# Reshaping a nanobody against an oxidoreductase gamma subunit

The target is the common gamma subunit of the pyruvate/ketoisovalerate oxidoreductases: MREIRFHGRGGQGAVTAAQILADAVFREGKYSQAFPFFGAERRGAPVMAFARIDDRPIRVRSHVYEPDYVVVLDPTLLEVVKVTEGMREGGILIVNTERNPEDIACETCSKVATVDATTIALDILGVPITNTAILGAFAKATGEVKIETVLDSIRRMSPAKPEENARAAERAYSETKVLEV

The starting binder is a 126-residue nanobody: EVQLVESGGGLVQPGGSLRLSCAASGFTFDGLWEYWVRQAPGKGLEWVATINIYFGTKYYVDSVKGRFTISRDNAKKSLYLQMNSLRAEDTAVYYCARDNIFNFPPPGEDPEFDYRGQGTLVTVSS

This is the structural model for those sequences.
């Protein structure tokens, strides 16, 4: 079983990213789970979403306390949230940032991946909404899903600009920098 | 008081059609996912279909693909299952369910949900 925790701010679509990932995993013939940290979402406040991936049916229903993968949608969270809290040894940290992965601390990580998904979203979507683009970085860094499957899920599940959202994720996939630790 | 109430079950011949409905009441918020599950005589619960309330994305167990259609009227908060080309193996008690967790495919035997209705019987027999 692989466990994923998404960190974002209210209105950035962390649960949407988790759901799109879960759809892509399902389409590749695996079992998947996605859900928010429950509560009223306040714009700008730190929020979480969770996903699980397994080759067997998933009966666990708890929050993700010990993630294998952590995805950070908003780089400002690095200064106010311990995004690596509870990460398993050998985990992967994926961050939306213009910083290089060498500049991102993670003691338990086997890989650190960065992509400037904000600039990609601005260039392609005209808005700084990074939840779809960051899934390209996830695919690159983890290999849990094929980029083509992720792009198809994005097109199906994006409420607006489905093709542009897929292009943003494809560009993020190609531009993601990965440091193996 | 939270309730899910299924209706539209009955006796139908093979090749026939039925439309099931699920009415929800007493919920203070919409769930993220709505489900149809069924229990054949002497068997555990089986997942049939799911819809995402916000995106309208639909998922089906392989045995019903092309024959069953899940849908939702968001204004009425009502869930539907259109069942066409019915077969004897579709005979079951059908339940609607809600869950805040997307879980796919659901466990094939005895899936868990936050809420489940009392069921409606569908009998497919010549």
């Amino acid at each position: 079983m692989r466990e994923i925790r998404f960190h974002g701010r209210g209105g950035q679509g962390a649960v949407t990213a988790a759901q799109i990932l879960a759809d892509a995993v399902f389409r590749e013939g695996k079992y998947s789970q996605a859900f928010p940290f429950f509560g009223a979402e306040r714009r700008g406040a730190p929020v979480m979403a969770f996903a699980r991936i397994d080759d067997r049916p998933i009966r666990v229903r708890s929050h993700v306390y010990e993630p294998d993968y952590v995805v950070v949608l908003d780089p400002t969270l690095l200064e106010v949230v311990k995004v690596t809290e509870g990460m398993r040894e050998g985990g992967i940290l994926i961050v939306n940032t213009e910083r290089n992965p060498e500049d991102i601390a993670c003691e338990t990580c086997s890989k650190v991946a960065t992509v400037d998904a904000t600039t990609i979203a601005l260039d392609i979507l005209g808005v700084p909404i990074t939840n779809t683009a960051i899934l390209g970085a996830f695919a690159k860094a983890t290999g849990e899903v094929k980029i083509e499957t992720v792009l198809d899920s994005i097109r199906r599940m994006s409420p607006a600009k489905p093709e542009e959202n897929a292009r943003a994720a494809e560009r993020a996939y190609s531009e993601t920098k990965v440091l193996e630790v | 008081e939270v309730q899910l109430v299924e209706s539209g079950g009955g006796l139908v011949q093979p090749g026939g059609s039925l439309r099931l409905s699920c009415a929800a009441s007493g919920f203070t918020f919409d769930g993220l996912w709505e489900y149809w599950v069924r229990q054949a005589p002497g068997k555990g619960l089986e997942w049939v279909a799911t819809i995402n309330i916000y995106f309208g994305t639909k998922y089906y167990v392989d045995s019903v693909k092309g024959r069953f259609t899940i849908s939702r009227d968001n204004a009425k908060k009502s869930l539907y299952l259109q069942m066409n080309s019915l077969r004897a193996e579709d005979t079951a008690v059908y339940y609607c369910a809600r869950d805040n967790i997307f879980n796919f495919p659901p466990p094939g035997e005895d899936p868990e949900f936050d809420y489940r209705g009392q069921g409606t019987l569908v009998t497919v027999s010549s």

The site spans a target helix carrying Q19, A22, D23 and F26, a strand running from Y31 to P36, and a loop bearing the positively charged R59 and R61. The nanobody meets the helix partly through its CDR2 loop, while CDR3 pairs with the strand and reaches both arginines. Residues are numbered sequentially along each chain, without an antibody numbering scheme.

Every structure here is a model, and every binding effect is computed from those models, not measured. Each candidate makes replacements in the incumbent, the best binder so far, and is compared with it.

## 1. W33Y and F113G

With W33Y and F113G, predicted binding is essentially unchanged. In CDR1, the tryptophan only grazes target Q19, whereas tyrosine hydrogen-bonds to it. In CDR3, glycine gives up a faint contact with target R61, and binder E109 gains a salt bridge to target R59. The new polar contacts bring no net benefit, so the starting design stays.

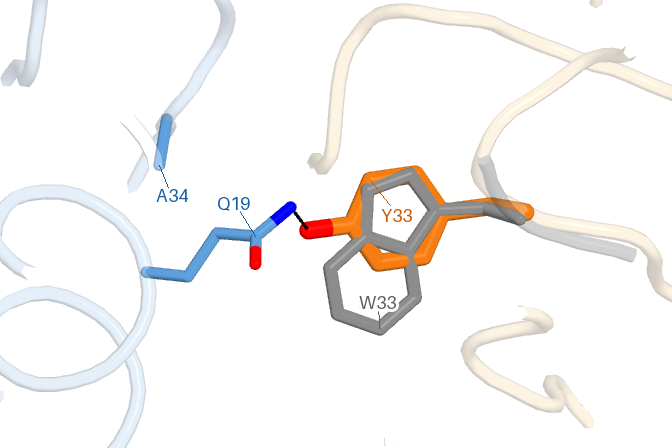
W33Y near target Q19 and A34, with the old side chain in gray, the new one in orange and target residues in blue. Only one of the repeated predictions is pictured each time, with dashes for its possible hydrogen bonds; some don't hold up in repeat predictions, and the text doesn't count them.

## 2. N100I and P107W

The CDR3 replacements N100I and P107W weaken predicted binding. Isoleucine keeps the asparagine's contact with target F38 and adds target P36, but tryptophan loses the proline's seat against target P57 and R59. Binder N103 also loses its hydrogen bond to the backbone of target I58, and binder E112 no longer rests on target R61. These losses may outweigh the added hydrophobic contact.

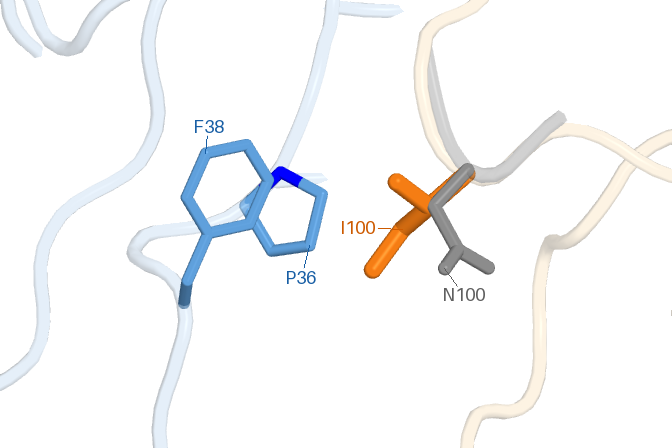
N100I beside target P36 and F38.

## 3. P105L and E109Y

P105L with E109Y makes predicted binding much weaker. In the incumbent's CDR3, P105 nestles against the aromatic rings of target F26 and Y31, and the E109 backbone hydrogen-bonds to target R59. The candidate cannot be placed reliably, so its contacts are unknown. Proline restricts the backbone, and removing it may cost loop shape as well as packing.

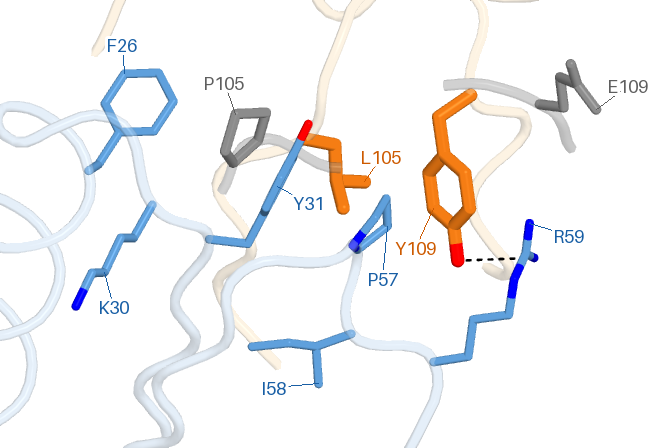
E109Y and P105L with target F26, K30, Y31, P57, I58 and R59.

## 4. F102M and P105G

Combining F102M and P105G gives weaker predicted binding. Binder F102 ordinarily lies against target A22 and A34, pairing its backbone with the latter. Methionine is more flexible than phenylalanine, and glycine removes the proline ring that meets target F26 and Y31. A looser CDR3 is plausible, though there is no dependable model to confirm it.

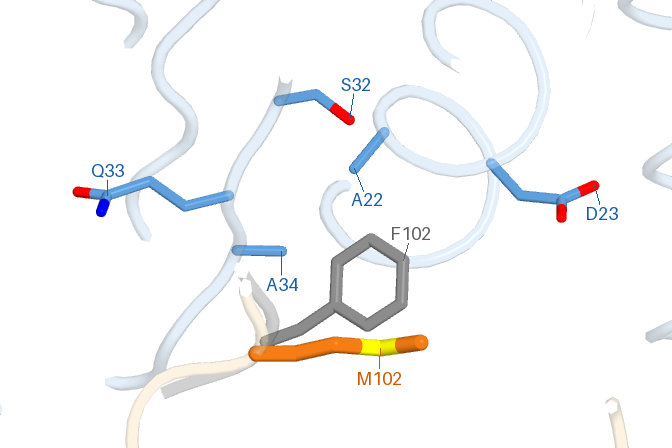
F102M among target A22, D23, S32, Q33 and A34.

## 5. N100E and N103T

After N100E and N103T, predicted binding is weaker. The original CDR3 asparagines do different jobs: N100 leans on target F38, and N103 hydrogen-bonds to the backbone of target I58. Glutamate could put a charge beside a nonpolar ring, and threonine may be too short for that bond. Both ideas are tentative because the candidate's position is uncertain.

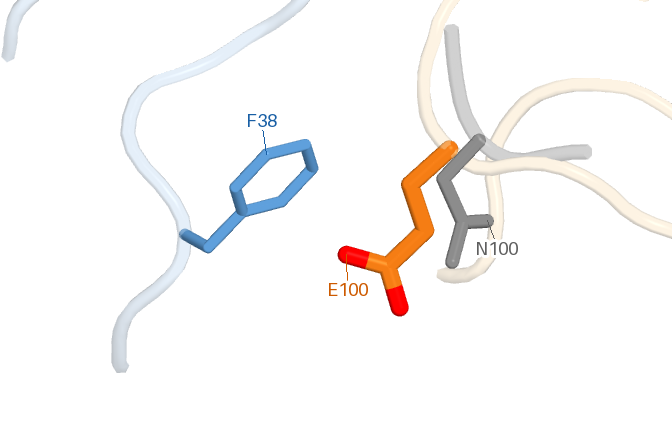
N100E next to target F38.

## 6. W33L and F102L

This candidate carries W33L and F102L, and its predicted binding is weaker. Leucines replace the CDR1 ring that brushes target Q19 and the CDR3 ring beside target A22 and A34. The smaller side chains might fill space less well, but no trustworthy structure emerges, and neither replacement can be singled out.

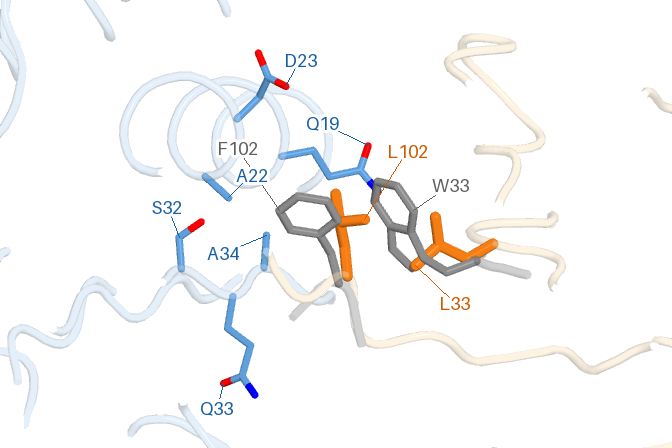
F102L and W33L with target Q19, A22, D23, S32, Q33 and A34.

## 7. N52I and P107G

N52I and P107G together strengthen predicted binding, and both enter the incumbent. In CDR2, isoleucine keeps the asparagine's light touch on target Q19 and also skims target M157. In CDR3, glycine surrenders the proline's contacts with target P57 and R59.

Elsewhere, binder F104 now settles against target A22 and D23, while binder F102 stops packing against target A34 and binder N103 loses its bond to target I58. Glycine's flexibility may let the loop fit the helix better, although the isoleucine could also contribute.

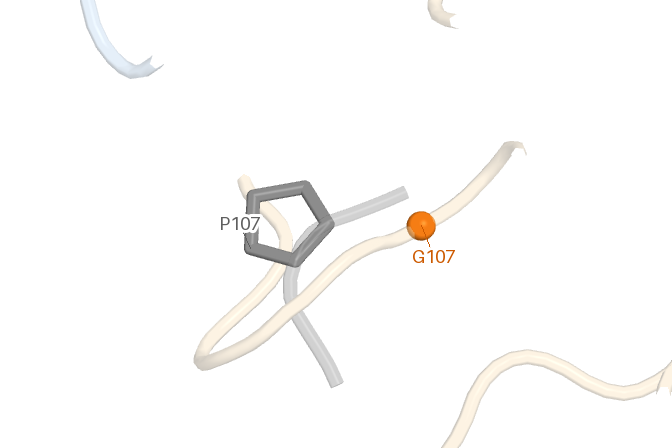
P107G, with the old binder overlaid on the new pose and no target residue near enough to draw.

## 8. Y59H and D99E

With Y59H and D99E, predicted binding falls sharply. The incumbent's Y59, in CDR2, hydrogen-bonds to target D23 and rests against target F26, while its D99, in CDR3, forms a salt bridge with target R61. Histidine is shorter than tyrosine, and glutamate keeps aspartate's charge but adds a carbon. Reach may matter at either spot, though the model is too uncertain to say.

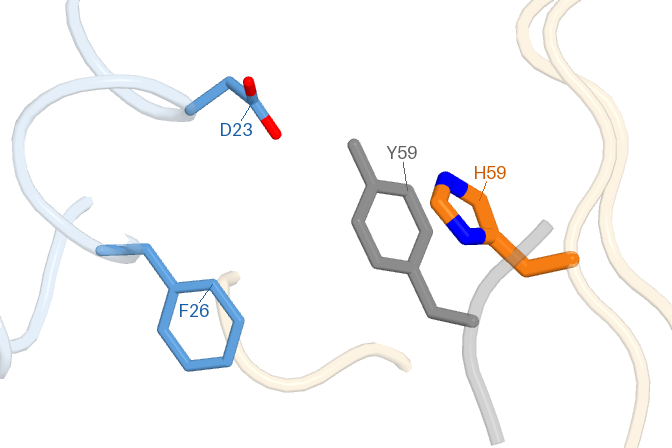
Y59H beside target D23 and F26.

## 9. W33F and F55G

W33F and F55G leave predicted binding about where it was, and neither is kept. Phenylalanine at binder position 33 lies against target Q19, as the incumbent's tryptophan does. Glycine loses all of the contact that CDR2's F55 makes with target T16, Q19, I20, M157 and P159, and binder Y54 comes off target P159. The contacts do not explain why this costs so little: a well-packed residue can apparently be dispensable.

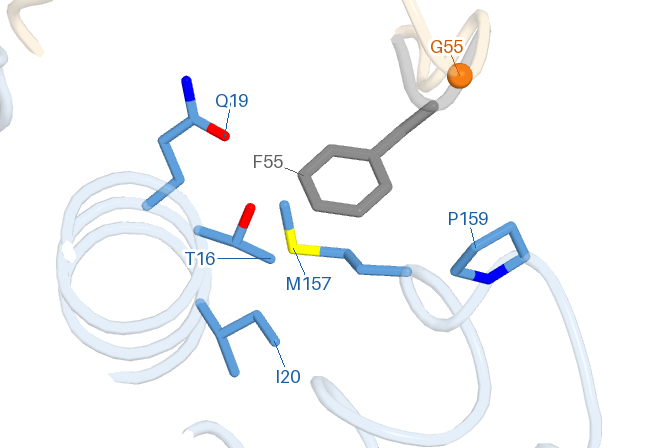
F55G with target T16, Q19, I20, M157 and P159.

## 10. F102L and F104Y

Pairing F102L with F104Y makes no appreciable difference to predicted binding, so the incumbent stands. Both CDR3 positions keep their backbone hydrogen bonds, 102 to target A34 and 104 to target S32. Tyrosine covers target A22, D23 and F26 as phenylalanine does, though it no longer packs against target S32. Because the strand pairing uses main-chain atoms, it may accommodate modest side-chain changes.

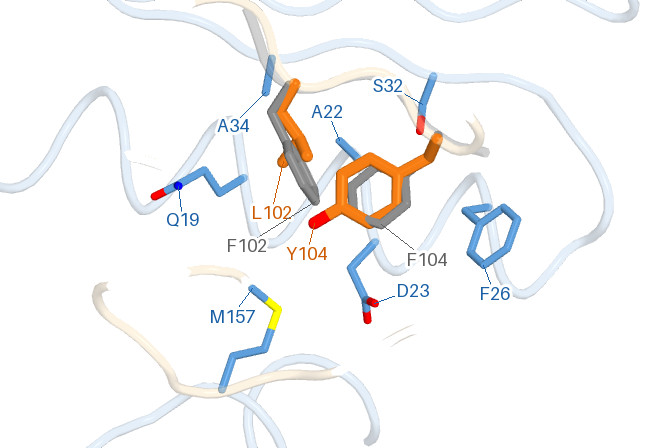
F104Y and F102L among target Q19, A22, D23, F26, S32, A34 and M157.

## 11. Y59H and P105Y

Y59H plus P105Y yields far weaker predicted binding. Both original residues touch target F26, with the tyrosine also bonding to target D23 and the proline meeting target Y31. No reliable arrangement is found for the candidate. Disturbing this aromatic patch from CDR2 and CDR3 at once is a possible cause.

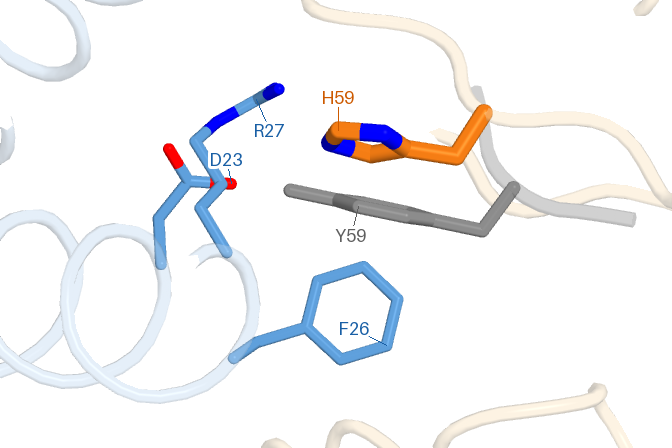
Y59H near target D23, F26 and R27.

## 12. I101A and E112Y

When CDR3 takes I101A and E112Y, predicted binding is much weaker. Binder I101 sits among target Q33, F35, F38 and R61, a space alanine probably cannot fill. Binder E112 has only a glancing contact with target R61, but tyrosine removes a negative charge near that arginine. The new contacts remain unresolved.

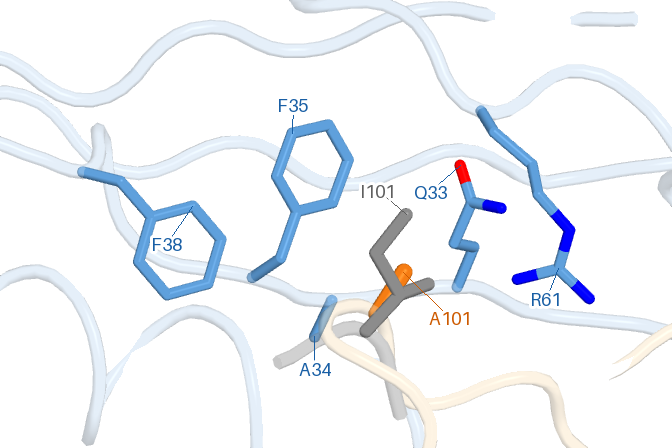
I101A with target Q33, A34, F35, F38 and R61.

## 13. F55M and D99H

F55M and D99H weaken predicted binding greatly. Methionine replaces the CDR2 ring near target T16 and M157, and histidine removes the carboxylate that pairs with target R61. Since candidate 9 tolerates losing the F55 side chain, the salt bridge is the likelier cause. That remains an inference, as this complex cannot be modelled with confidence.

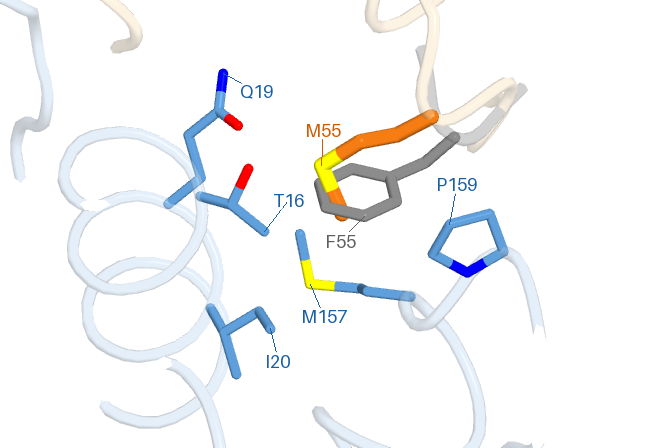
F55M beside target T16, Q19, I20, M157 and P159.

## 14. I101V and P105L

The candidate with I101V and P105L is predicted to bind far more weakly. Valine trims just one carbon from the side chain facing target F35 and F38, while leucine replaces the proline at target F26 and Y31. Its placement is uncertain. Earlier losses involving binder P105 cast suspicion on the leucine, but do not clear the valine.

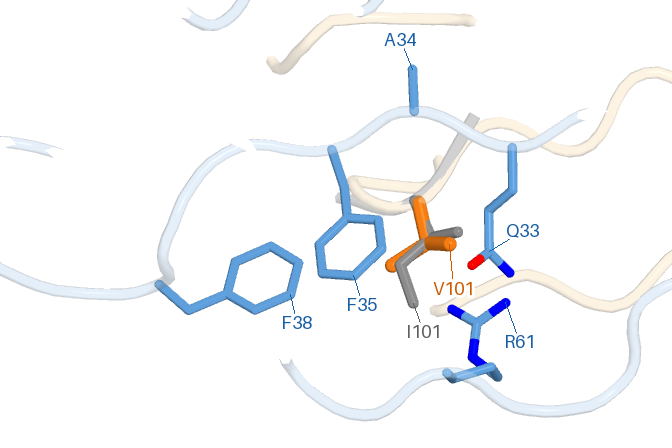
I101V among target Q33, A34, F35, F38 and R61.

## 15. F102L and E112D

With F102L and E112D, predicted binding is stronger, and both are carried forward. Leucine preserves the backbone hydrogen bond to target A34. Aspartate keeps the negative charge and, like glutamate, only skims target R61, so the contacts offer no clear explanation.

F102L has now accompanied a loss, a tie and a gain. The last two share an incumbent, which shows how much the accompanying replacement matters.

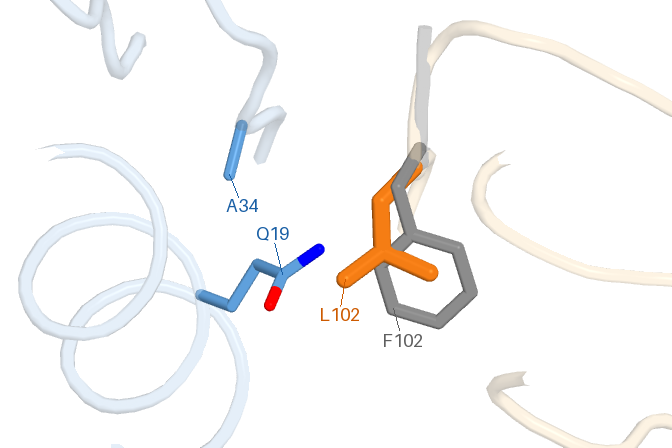
F102L next to target Q19 and A34.

## 16. I53Q and D110I

I53Q and D110I give stronger predicted binding, making this candidate the incumbent. CDR2 position 53 has no lasting target contact before or after. In CDR3, D110 has a salt bridge to target R59, which isoleucine gives up without finding another partner.

The gains lie elsewhere: framework W47 meets target F26, binder Y59 packs against target D23, and binder P106 reaches target K30. Meanwhile, binder L32, F55 and P105 lose their packing with target P36, I20 and F26, respectively. A shift in how the nanobody sits may explain the improvement, but neither replacement can claim it alone.

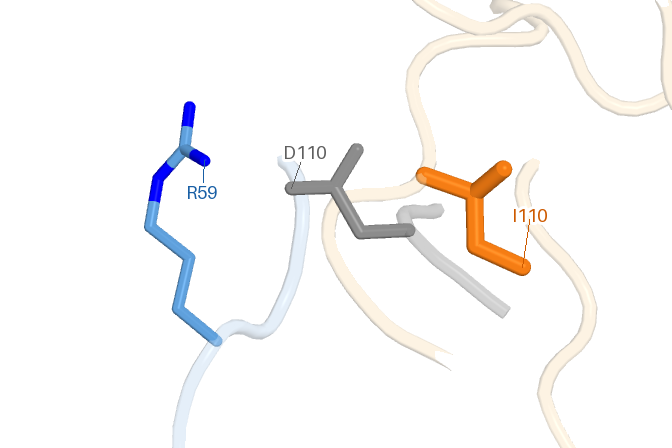
D110I beside target R59.

## 17. L32Y and P105G

L32Y with P105G leaves predicted binding much weaker. Neither leucine nor tyrosine at CDR1 position 32 holds a steady target contact. Where the proline rests on target Y31, glycine merely brushes target F26, K30 and Y31. Binder W47 and P106 both come away from target F26, and binder G107 loses its backbone hydrogen bond to target Y31. These wider losses suggest that the proline organizes its surroundings.

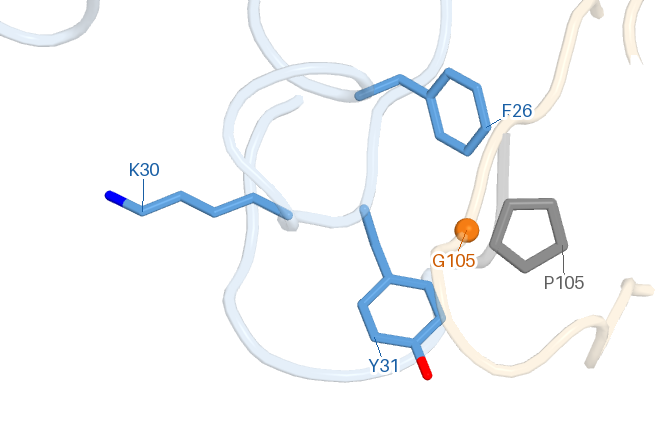
P105G with target F26, K30 and Y31.

## The resulting design

Candidate 16 is the best overall, combining N52I, I53Q, F102L, P107G, D110I and E112D. Its interface is modelled with confidence, and its predicted binding is much stronger than that of the starting design.

Its sequence is: EVQLVESGGGLVQPGGSLRLSCAASGFTFDGLWEYWVRQAPGKGLEWVATIIQYFGTKYYVDSVKGRFTISRDNAKKSLYLQMNSLRAEDTAVYYCARDNILNFPPGGEIPDFDYRGQGTLVTVSS

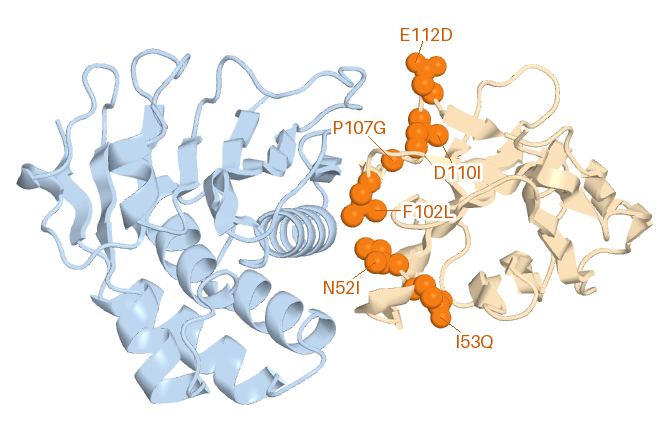
The whole final complex, with the target in pale blue, the binder in pale orange and side chains that differ from the start as orange spheres.

## What this target wants

The predictions favor a CDR3 whose backbone pairs with the target strand, binder 102 with target A34 and binder 104 with target S32. Leucine or phenylalanine can serve at 102, while an aromatic ring at 104 covers the target helix. Beside them, the models favor isoleucine at binder 101, against target Q33, F35 and R61, and asparagine at binder 100, against target F38.

Around target F26 and Y31, the favored design gathers rings: binder W47, Y59, F104, P105 and P106, followed by a flexible glycine at 107. Binder Y59 also supplies a hydrogen bond to target D23. The basic loop is met by acids, with binder D99 and D114 pairing with target R61 and binder E109 with target R59. The acid at binder 110 appears dispensable, as does the ring at 55.

The predictions argue most consistently against replacing binder P105, since every candidate that does so fares worse. They also discourage histidine at binder 59, changing D99 and shrinking I101. All of these replacements come paired with another, so the advice rests on recurring patterns, with no single position tested in isolation.